# Mutating a helical minibinder against a DUF2780 domain-containing protein

The starting design was a 66-residue minibinder that laid two helices against a largely helical, hydrophobic surface of a bacterial DUF2780 domain-containing protein.

Target sequence: MSSFDIKEKTLDLIELLIKKLGINHQQAMGGAGLILQVAKDKLDGSDFSELAKHISGLDDILAAAPKSGGLMGSLGGLASGLGGGGDKIAMMTKLAGGFSKLDLGTDMIMKFFPVIETYFRKKGDDALDSVLNKITNKFG

Starting binder: SLEQQIVDASGVIDSAIVIIDKTRELLPNADGDDAKIGRDILAANLLMRSMGQRKRARLRRELAAQ

Predicted starting complex, target first:
Amino acid sequence: MSSFDIKEKTLDLIELLIKKLGINHQQAMGGAGLILQVAKDKLDGSDFSELAKHISGLDDILAAAPKSGGLMGSLGGLASGLGGGGDKIAMMTKLAGGFSKLDLGTDMIMKFFPVIETYFRKKGDDALDSVLNKITNKFG
Amino acid sequence: SLEQQIVDASGVIDSAIVIIDKTRELLPNADGDDAKIGRDILAANLLMRSMGQRKRARLRRELAAQ
């Protein structure tokens, strides 16, 4: 494979999201940021580190995630009363409310995950594939 | 295991139901951006409930076929 083919076929995560989903840079950064914040919270540190190795500008992406507030805060309050079920409620509220703040349609949550999975799977790393299999078994 | 995947799917369904119910309670008093965000949260979680129910039904059929 020539060096030009590698550059053209090796898009970073944000470029891939923009290209595959037809969204703008802020939407791609914010949506990926929300999903990666959830992954950071749900995965152990070593599993998240495997994902992080393959993401340029990870800190900027995480910082781009929309902040909670208003009605999202009220729904987030349910999590404090529910223990283990509350964690899932907080996650699902954060994703749904955050995508709404980015003016992304409700179906876009489902479209982001396959693009992100494909990005990581194309890296061809066995340790990374193991982390992705764990995620897919929980959500797939 | 298929059993664990069914449990996980049930967790998503149950969480979506809680969010749907509370969002419907809050929406009548929401205005401006909160009303938009609330409608989108509701729509997203209705979708998640439906998808979770379909996944759980599929997993139950696969388990029964073993």

On the binder's first helix, V12, S15, V18, I19, K22 and L26 ran from target K88, I89 and M92 across to L78, L75 and L71. On the second, I41 sat against target L75, A96 and G97, while binder K36 and D40 hydrogen-bonded to target S100.

All structures here were computed, and every effect on binding was a model's judgement of the interface, with nothing measured. Each mutant was built on the best design so far, called the template.

## K55R

Binder K55, on the second helix, rested against target G140. With arginine there, the template's predicted affinity was retained. R55 met the same glycine, as one might expect when one long cation replaces another, and the mutation was not kept.

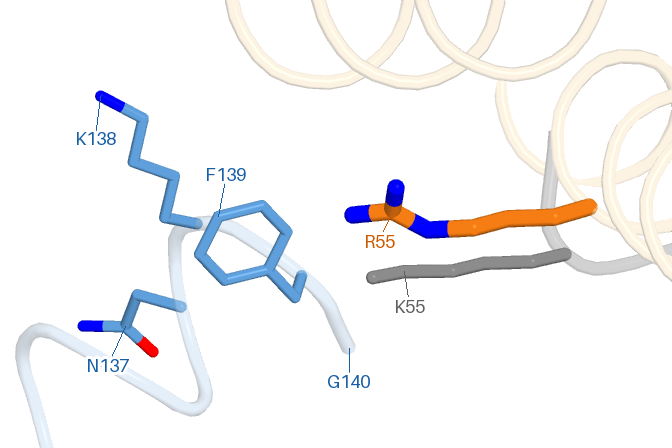
K55R beside target N137 to G140, with the old side chain gray, the new one orange and target residues blue. Throughout, dashed lines are the polar contacts of just the one model drawn; some don't hold up in repeat predictions, and the text doesn't count them.

## V18Y+N45F

V18 on the first helix contacted target L78 and I89, while N45 on the second only grazed M92 and A96. This mutant's modelled binding was on par with the template's. The binder shifted, putting Y18 on target L82 and F45 against I89, M92 and T93. Binder S15 and I19 left target M92, so gains and losses may have cancelled. The template stayed.

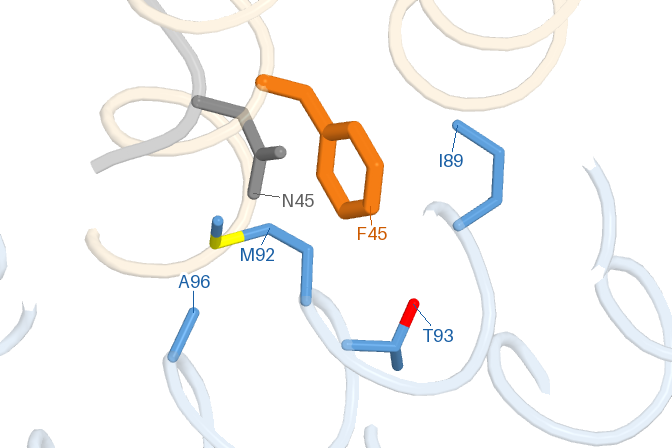
N45F with target I89, M92, T93 and A96.

## I41A+M48F

On the second helix, I41 lay against target L75, A96 and G97, and M48 against M92 and M110. Set against the template, the predicted affinity came out even. A41 hardly reached the target, whereas F48 lay on target I89 and M92. The ring may have compensated for the shortened side chain, but the pair could not be separated, and neither was kept.

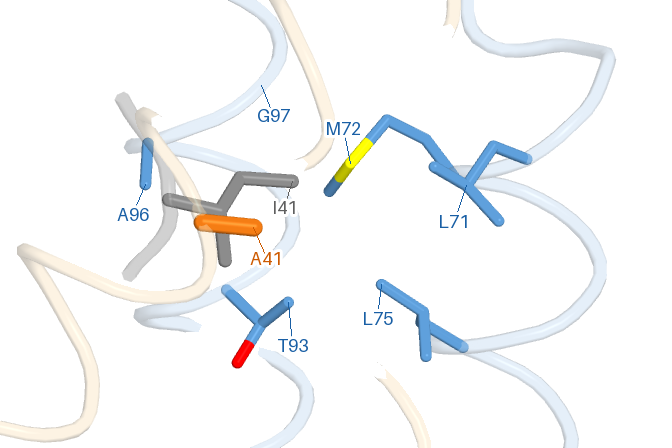
I41A among target L71, M72, L75, T93, A96 and G97.

## A43H+K55R

Binder A43, on the second helix, touched target T106, and K55 touched G140. Computed affinity held at the level of the template, which remained in place. Both new residues kept those partners, and binder D8 picked up target K138. Position 43 apparently had room for a ring without profiting from it.

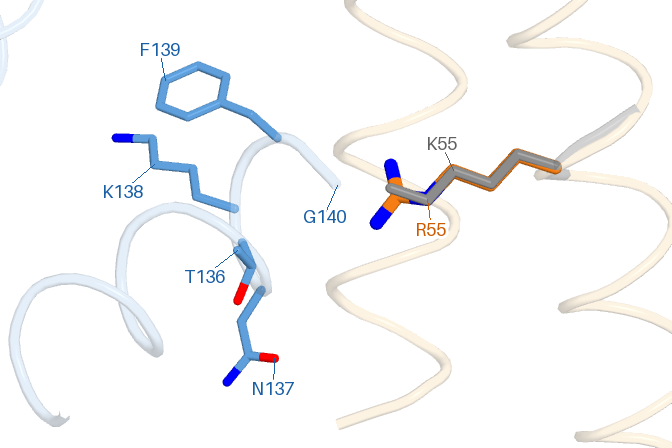
K55R alongside target T136 to G140.

## N45R+L47Q

Both second-helix residues made only glancing contact, N45 with target M92 and A96, and L47 with T106 and M110. Binding was predicted to be far weaker than the template's, and the pair was dropped. The binder could not be placed reliably, leaving no contacts to interpret. A charge near hydrophobic target residues or the loss of the leucine could each have been responsible.

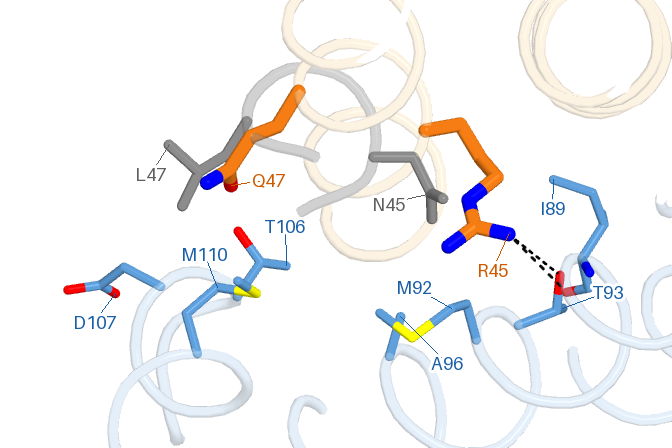
N45R+L47Q with target residues including M92, A96, T106 and M110.

## K22R

K22 on the first helix lay across target L75 and L78. In predicted affinity, the mutant came out level with the template and did not replace it. R22 covered the same leucines, suggesting that this contact used the aliphatic stem common to lysine and arginine.

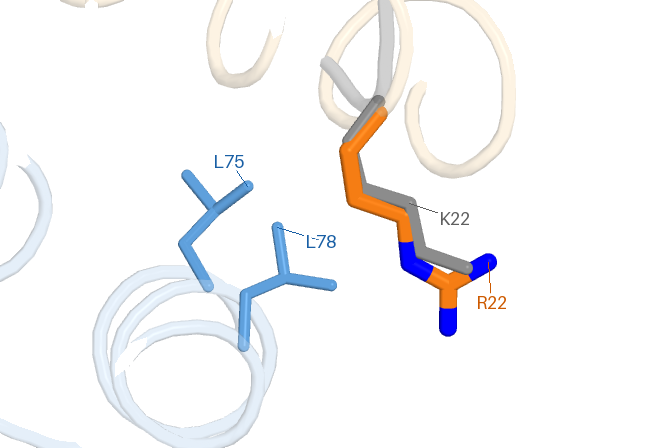
K22R with target L75 and L78.

## A16M+G38A

A16 on the first helix just brushed target M92, as G38 on the second brushed L71. Predicted affinity was diminished relative to the template, so the pair was set aside. In a shifted pose, M16 met target I89 and A38 remained at the fringe of L71. The first helix gained hydrogen bonds to the backbone of target G83 and G84, while binder S15 and I19 lost M92. That rearrangement may have been costly, though this mutant alone could not assign the blame.

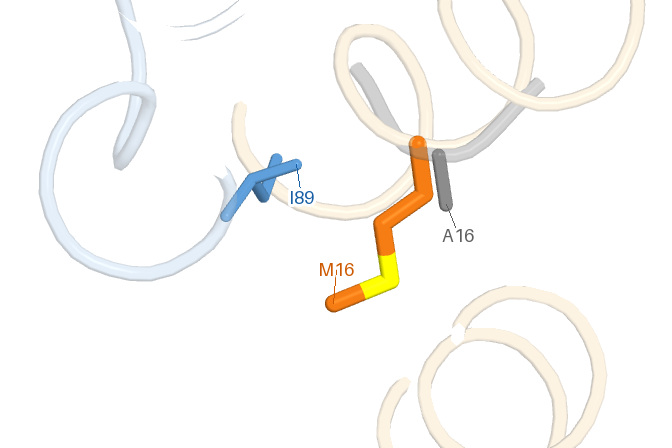
A16M near target I89, with the old binder laid onto the new pose.

## I41F

Binder I41 occupied the patch formed by target L75, A96 and G97. With phenylalanine, modelled binding was weaker than the template's, and the mutation was rejected. F41 kept those partners and added target L71, M72 and T93, but binder S15 and I19 lost M92, and V18 lost I89. A rigid ring may have fitted here only at the first helix's expense.

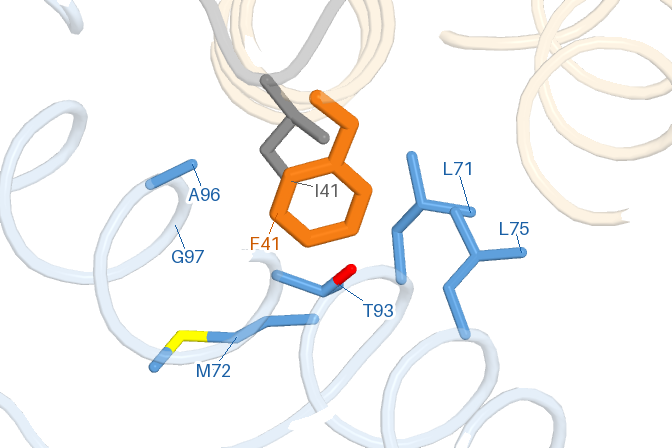
I41F among target L71, M72, L75, T93, A96 and G97.

## D8E+K55R

D8, early in the first helix, skimmed target N137 and K138, and K55 leaned on G140. Computed affinity came out about equal, leaving the template unchanged. E8 formed a salt bridge with target K88, while R55 kept only faint contact with K138 to G140. An ion pair at the rim competes with water, which may be why the new one brought no evident gain.

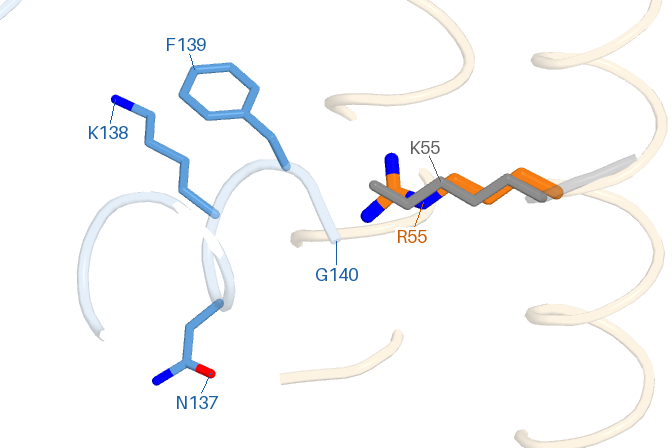
K55R near target N137, K138, F139 and G140.

## V12D+N45Y

V12 on the first helix sat against target K88 and M92, while N45 lightly touched M92 and A96. Predicted affinity fell below the template's, and neither mutation was kept. D12 formed a salt bridge with target K88, and Y45 lay against I89 and M92, hydrogen-bonding to T93 and the I89 backbone. However, binder S15 and I19 lost target M92, and V18 lost I89. Trading nonpolar contact for a carboxylate may have outweighed the new bonds, although neither mutation was tested alone.

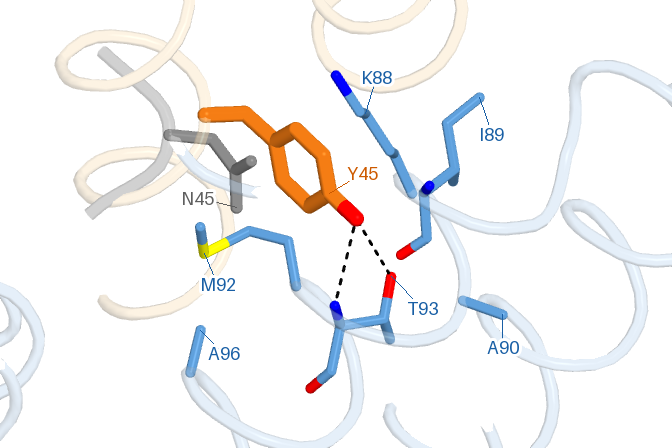
N45Y with target residues including I89, M92, T93 and A96.

## A16R+I37R

Binder A16 scarcely reached target M92, whereas I37 on the second helix contacted M72 and K101. This mutant was expected to bind far more weakly than the template and was discarded. No trustworthy complex emerged. Long cations may have been hard to accommodate beside the target's methionines and lysine, but there were no contacts to confirm it.

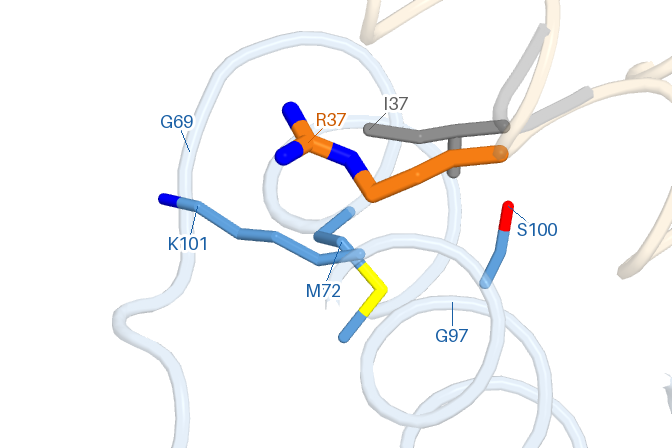
I37R with target G69, M72, G97, S100 and K101.

## A43K

Binder A43 lay against target T106. Compared with the template, the lysine mutant's predicted affinity came out even, and it was not adopted. K43 made only slight contact with that threonine. Together with the earlier histidine, this suggested a permissive position at the edge of the interface.

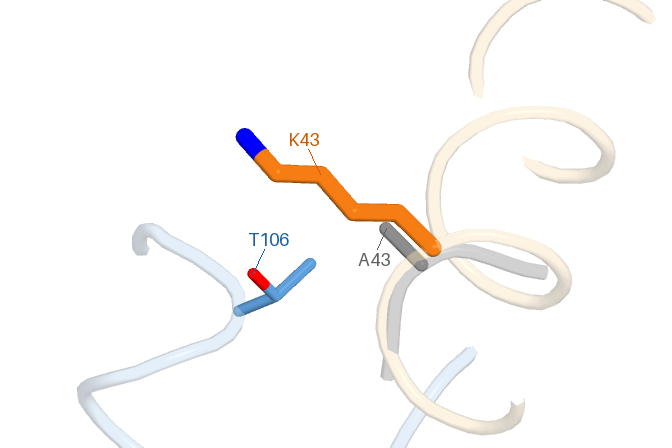
A43K next to target T106.

## A44V

A44, next along the second helix, also contacted target T106. Modelled affinity was essentially unchanged, and so the template stood. V44 reached target A96 and I109 as well as T106, and binder D40 also met T106. There seemed to be space for a larger hydrophobe, but little reward for filling it.

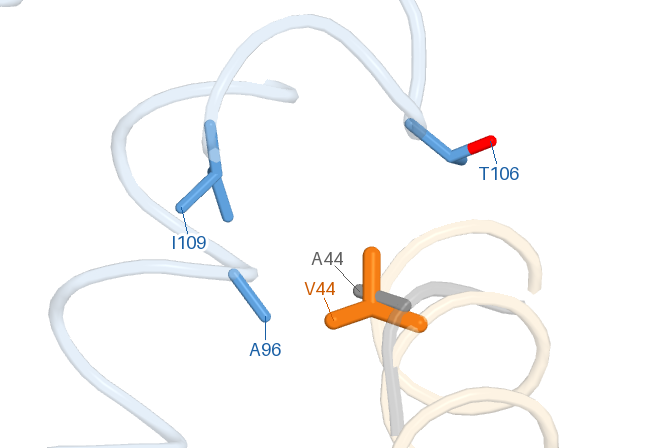
A44V with target A96, T106 and I109.

## I41R

Here arginine replaced the binder isoleucine that covered target L75, A96 and G97. Binding was predicted to be stronger than the template's, and I41R became the new template. R41 lay along target M72, T93, A96 and G97 and hydrogen-bonded to the backbones of M72 and T93. The pose shifted, bringing binder V12 and A16 onto target I89, and V18 onto L82. Unlike phenylalanine, arginine could probably bend to follow the surface while its tip found backbone carbonyls. Yet it shed the same first-helix contacts as I41F, so those losses alone could not explain either result.

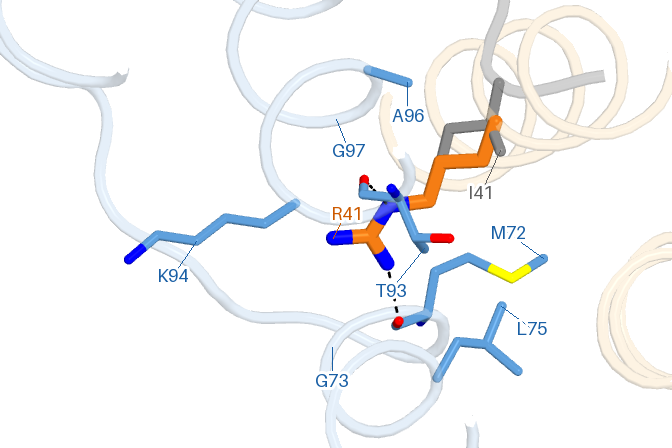
I41R with target residues including M72, L75, T93, A96 and G97.

## A44I

In the I41R template, binder A44 still touched target T106. With isoleucine, computed affinity came out level, and the mutation was left behind. I44 added target M92 and A96, while binder L26 lost L75. As with valine, extra hydrophobic bulk seemed merely tolerated.

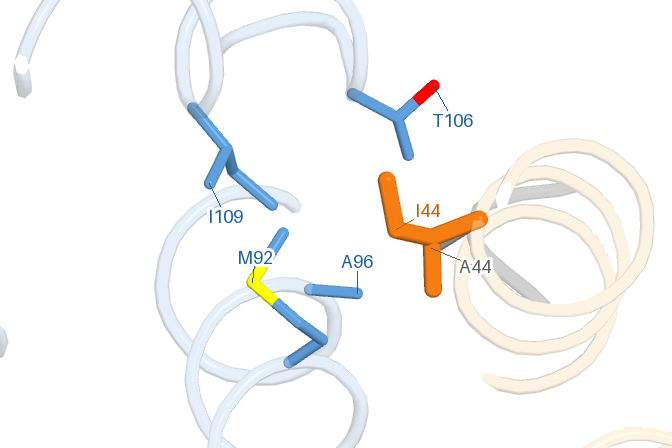
A44I among target M92, A96, T106 and I109.

## N45L

Binder N45 now hydrogen-bonded to target T93. Replacing it with leucine preserved the predicted affinity, and the template did not change. L45 only skirted target I89 and T93, while binder A44 gained M92 and V12 lost I89. The hydrogen bond therefore looked dispensable in this setting.

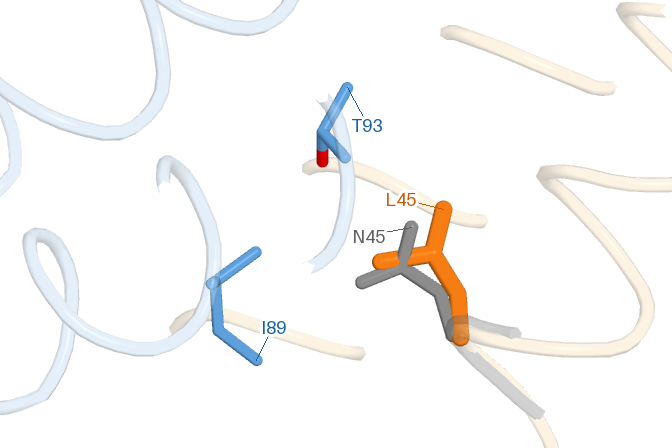
N45L near target I89 and T93.

## L26K+K36H

L26 on the first helix contacted target M72 and L75. K36 on the second hydrogen-bonded to target S100, at both side chain and backbone, and formed a salt bridge with D103. The mutant's modelled binding was far weaker than the template's, and it was rejected. The binder adopted a different pose, in which neither new residue held a consistent contact. Losing a hydrophobic contact and a polar anchor together probably unseated it, though their shares were unknown.

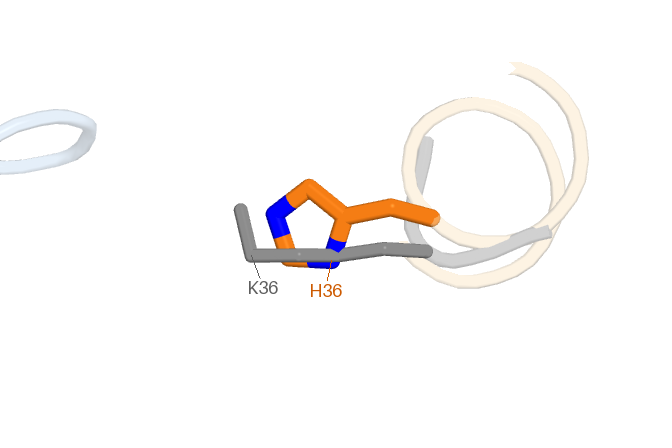
K36H, with the old binder laid onto the new pose and no target residue close enough to draw.

## G38A+R41I

On the second helix, G38 just grazed target M72, while R41, here reverted to isoleucine, lay along M72, T93, A96 and G97 with its backbone-directed hydrogen bonds. Against the template, predicted affinity came out ahead, and both mutations were carried forward. I41 covered those same target residues plus L75, and A38 only brushed L71. Binder T23 gained target L75, while L26 lost M72 and L75. These contacts did not readily explain the gain. Alanine favors helix more than glycine does, so it may have steadied the second helix.

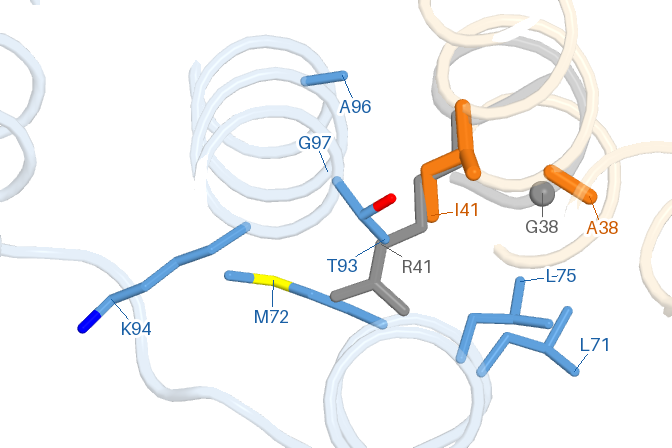
G38A+R41I with target residues including L71, M72, L75, T93, A96 and G97.

## K36E+A44P

Binder K36 still held target S100 and D103, and A44 now rested on M92. Predicted affinity dropped far below the template's, and the pair was discarded. E36 lost the hydrogen bonds and salt bridge, retaining only a trace of contact with target S100, while P44 stayed on M92. Glutamate would be expected to repel target D103, and proline to distort the helix. Either could have done the damage.

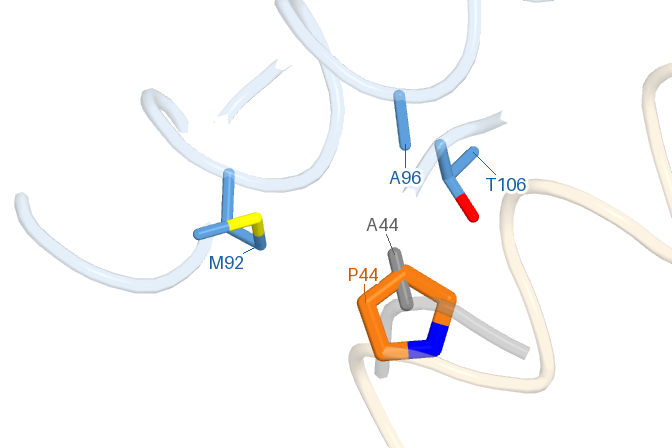
A44P with target M92, A96 and T106.

## The final design: G38A

The best design overall came from the G38A+R41I step: SLEQQIVDASGVIDSAIVIIDKTRELLPNADGDDAKIARDILAANLLMRSMGQRKRARLRRELAAQ

Because position 41 had returned to isoleucine, it differed from the start only by G38A. It was nevertheless predicted to bind far better, with a confidently modelled interface. That comparison isolated the alanine's benefit and pointed to A16M as the liability in A16M+G38A. In the final complex, binder V12, S15, A16, I19 and M48 gathered around target I89, and S15 hydrogen-bonded to the backbone of target G84 and G86.

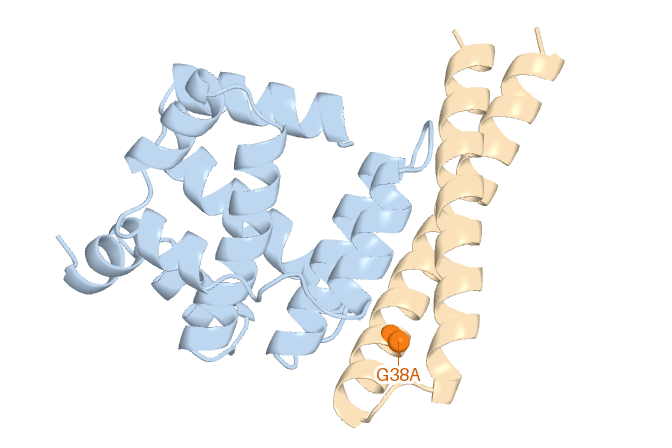
The whole final complex, with the target pale blue, the binder pale orange and the G38A side chain as orange spheres.

## What this target wants from a binder

The predictions favored two helices covering the target's hydrophobic surface from L71 to G97. Binder V12, V18, I19, L26, I37, I41 and M48, with the stem of K22, supplied most of the nonpolar contact. Beside them, lysine at binder 36 paired with target S100 and D103, and aspartate at 40 with S100.

Alanine was preferred to glycine at binder 38, probably for the helix's sake, and position 16 did best left small. Position 41 suited isoleucine or a flexible arginine able to reach the target backbone, but not phenylalanine. Conservative swaps at binder 22 and 55, larger residues at 43, branched hydrophobes at 44 and leucine at 45 were tolerated without predicted gain.

The largest predicted losses all came from paired mutations, so the cautions are inferences: avoid replacing binder K36, putting proline in the second helix, or placing positive charge at 16, 26, 37 or 45. Added contacts alone were a poor guide to what the predictions favored.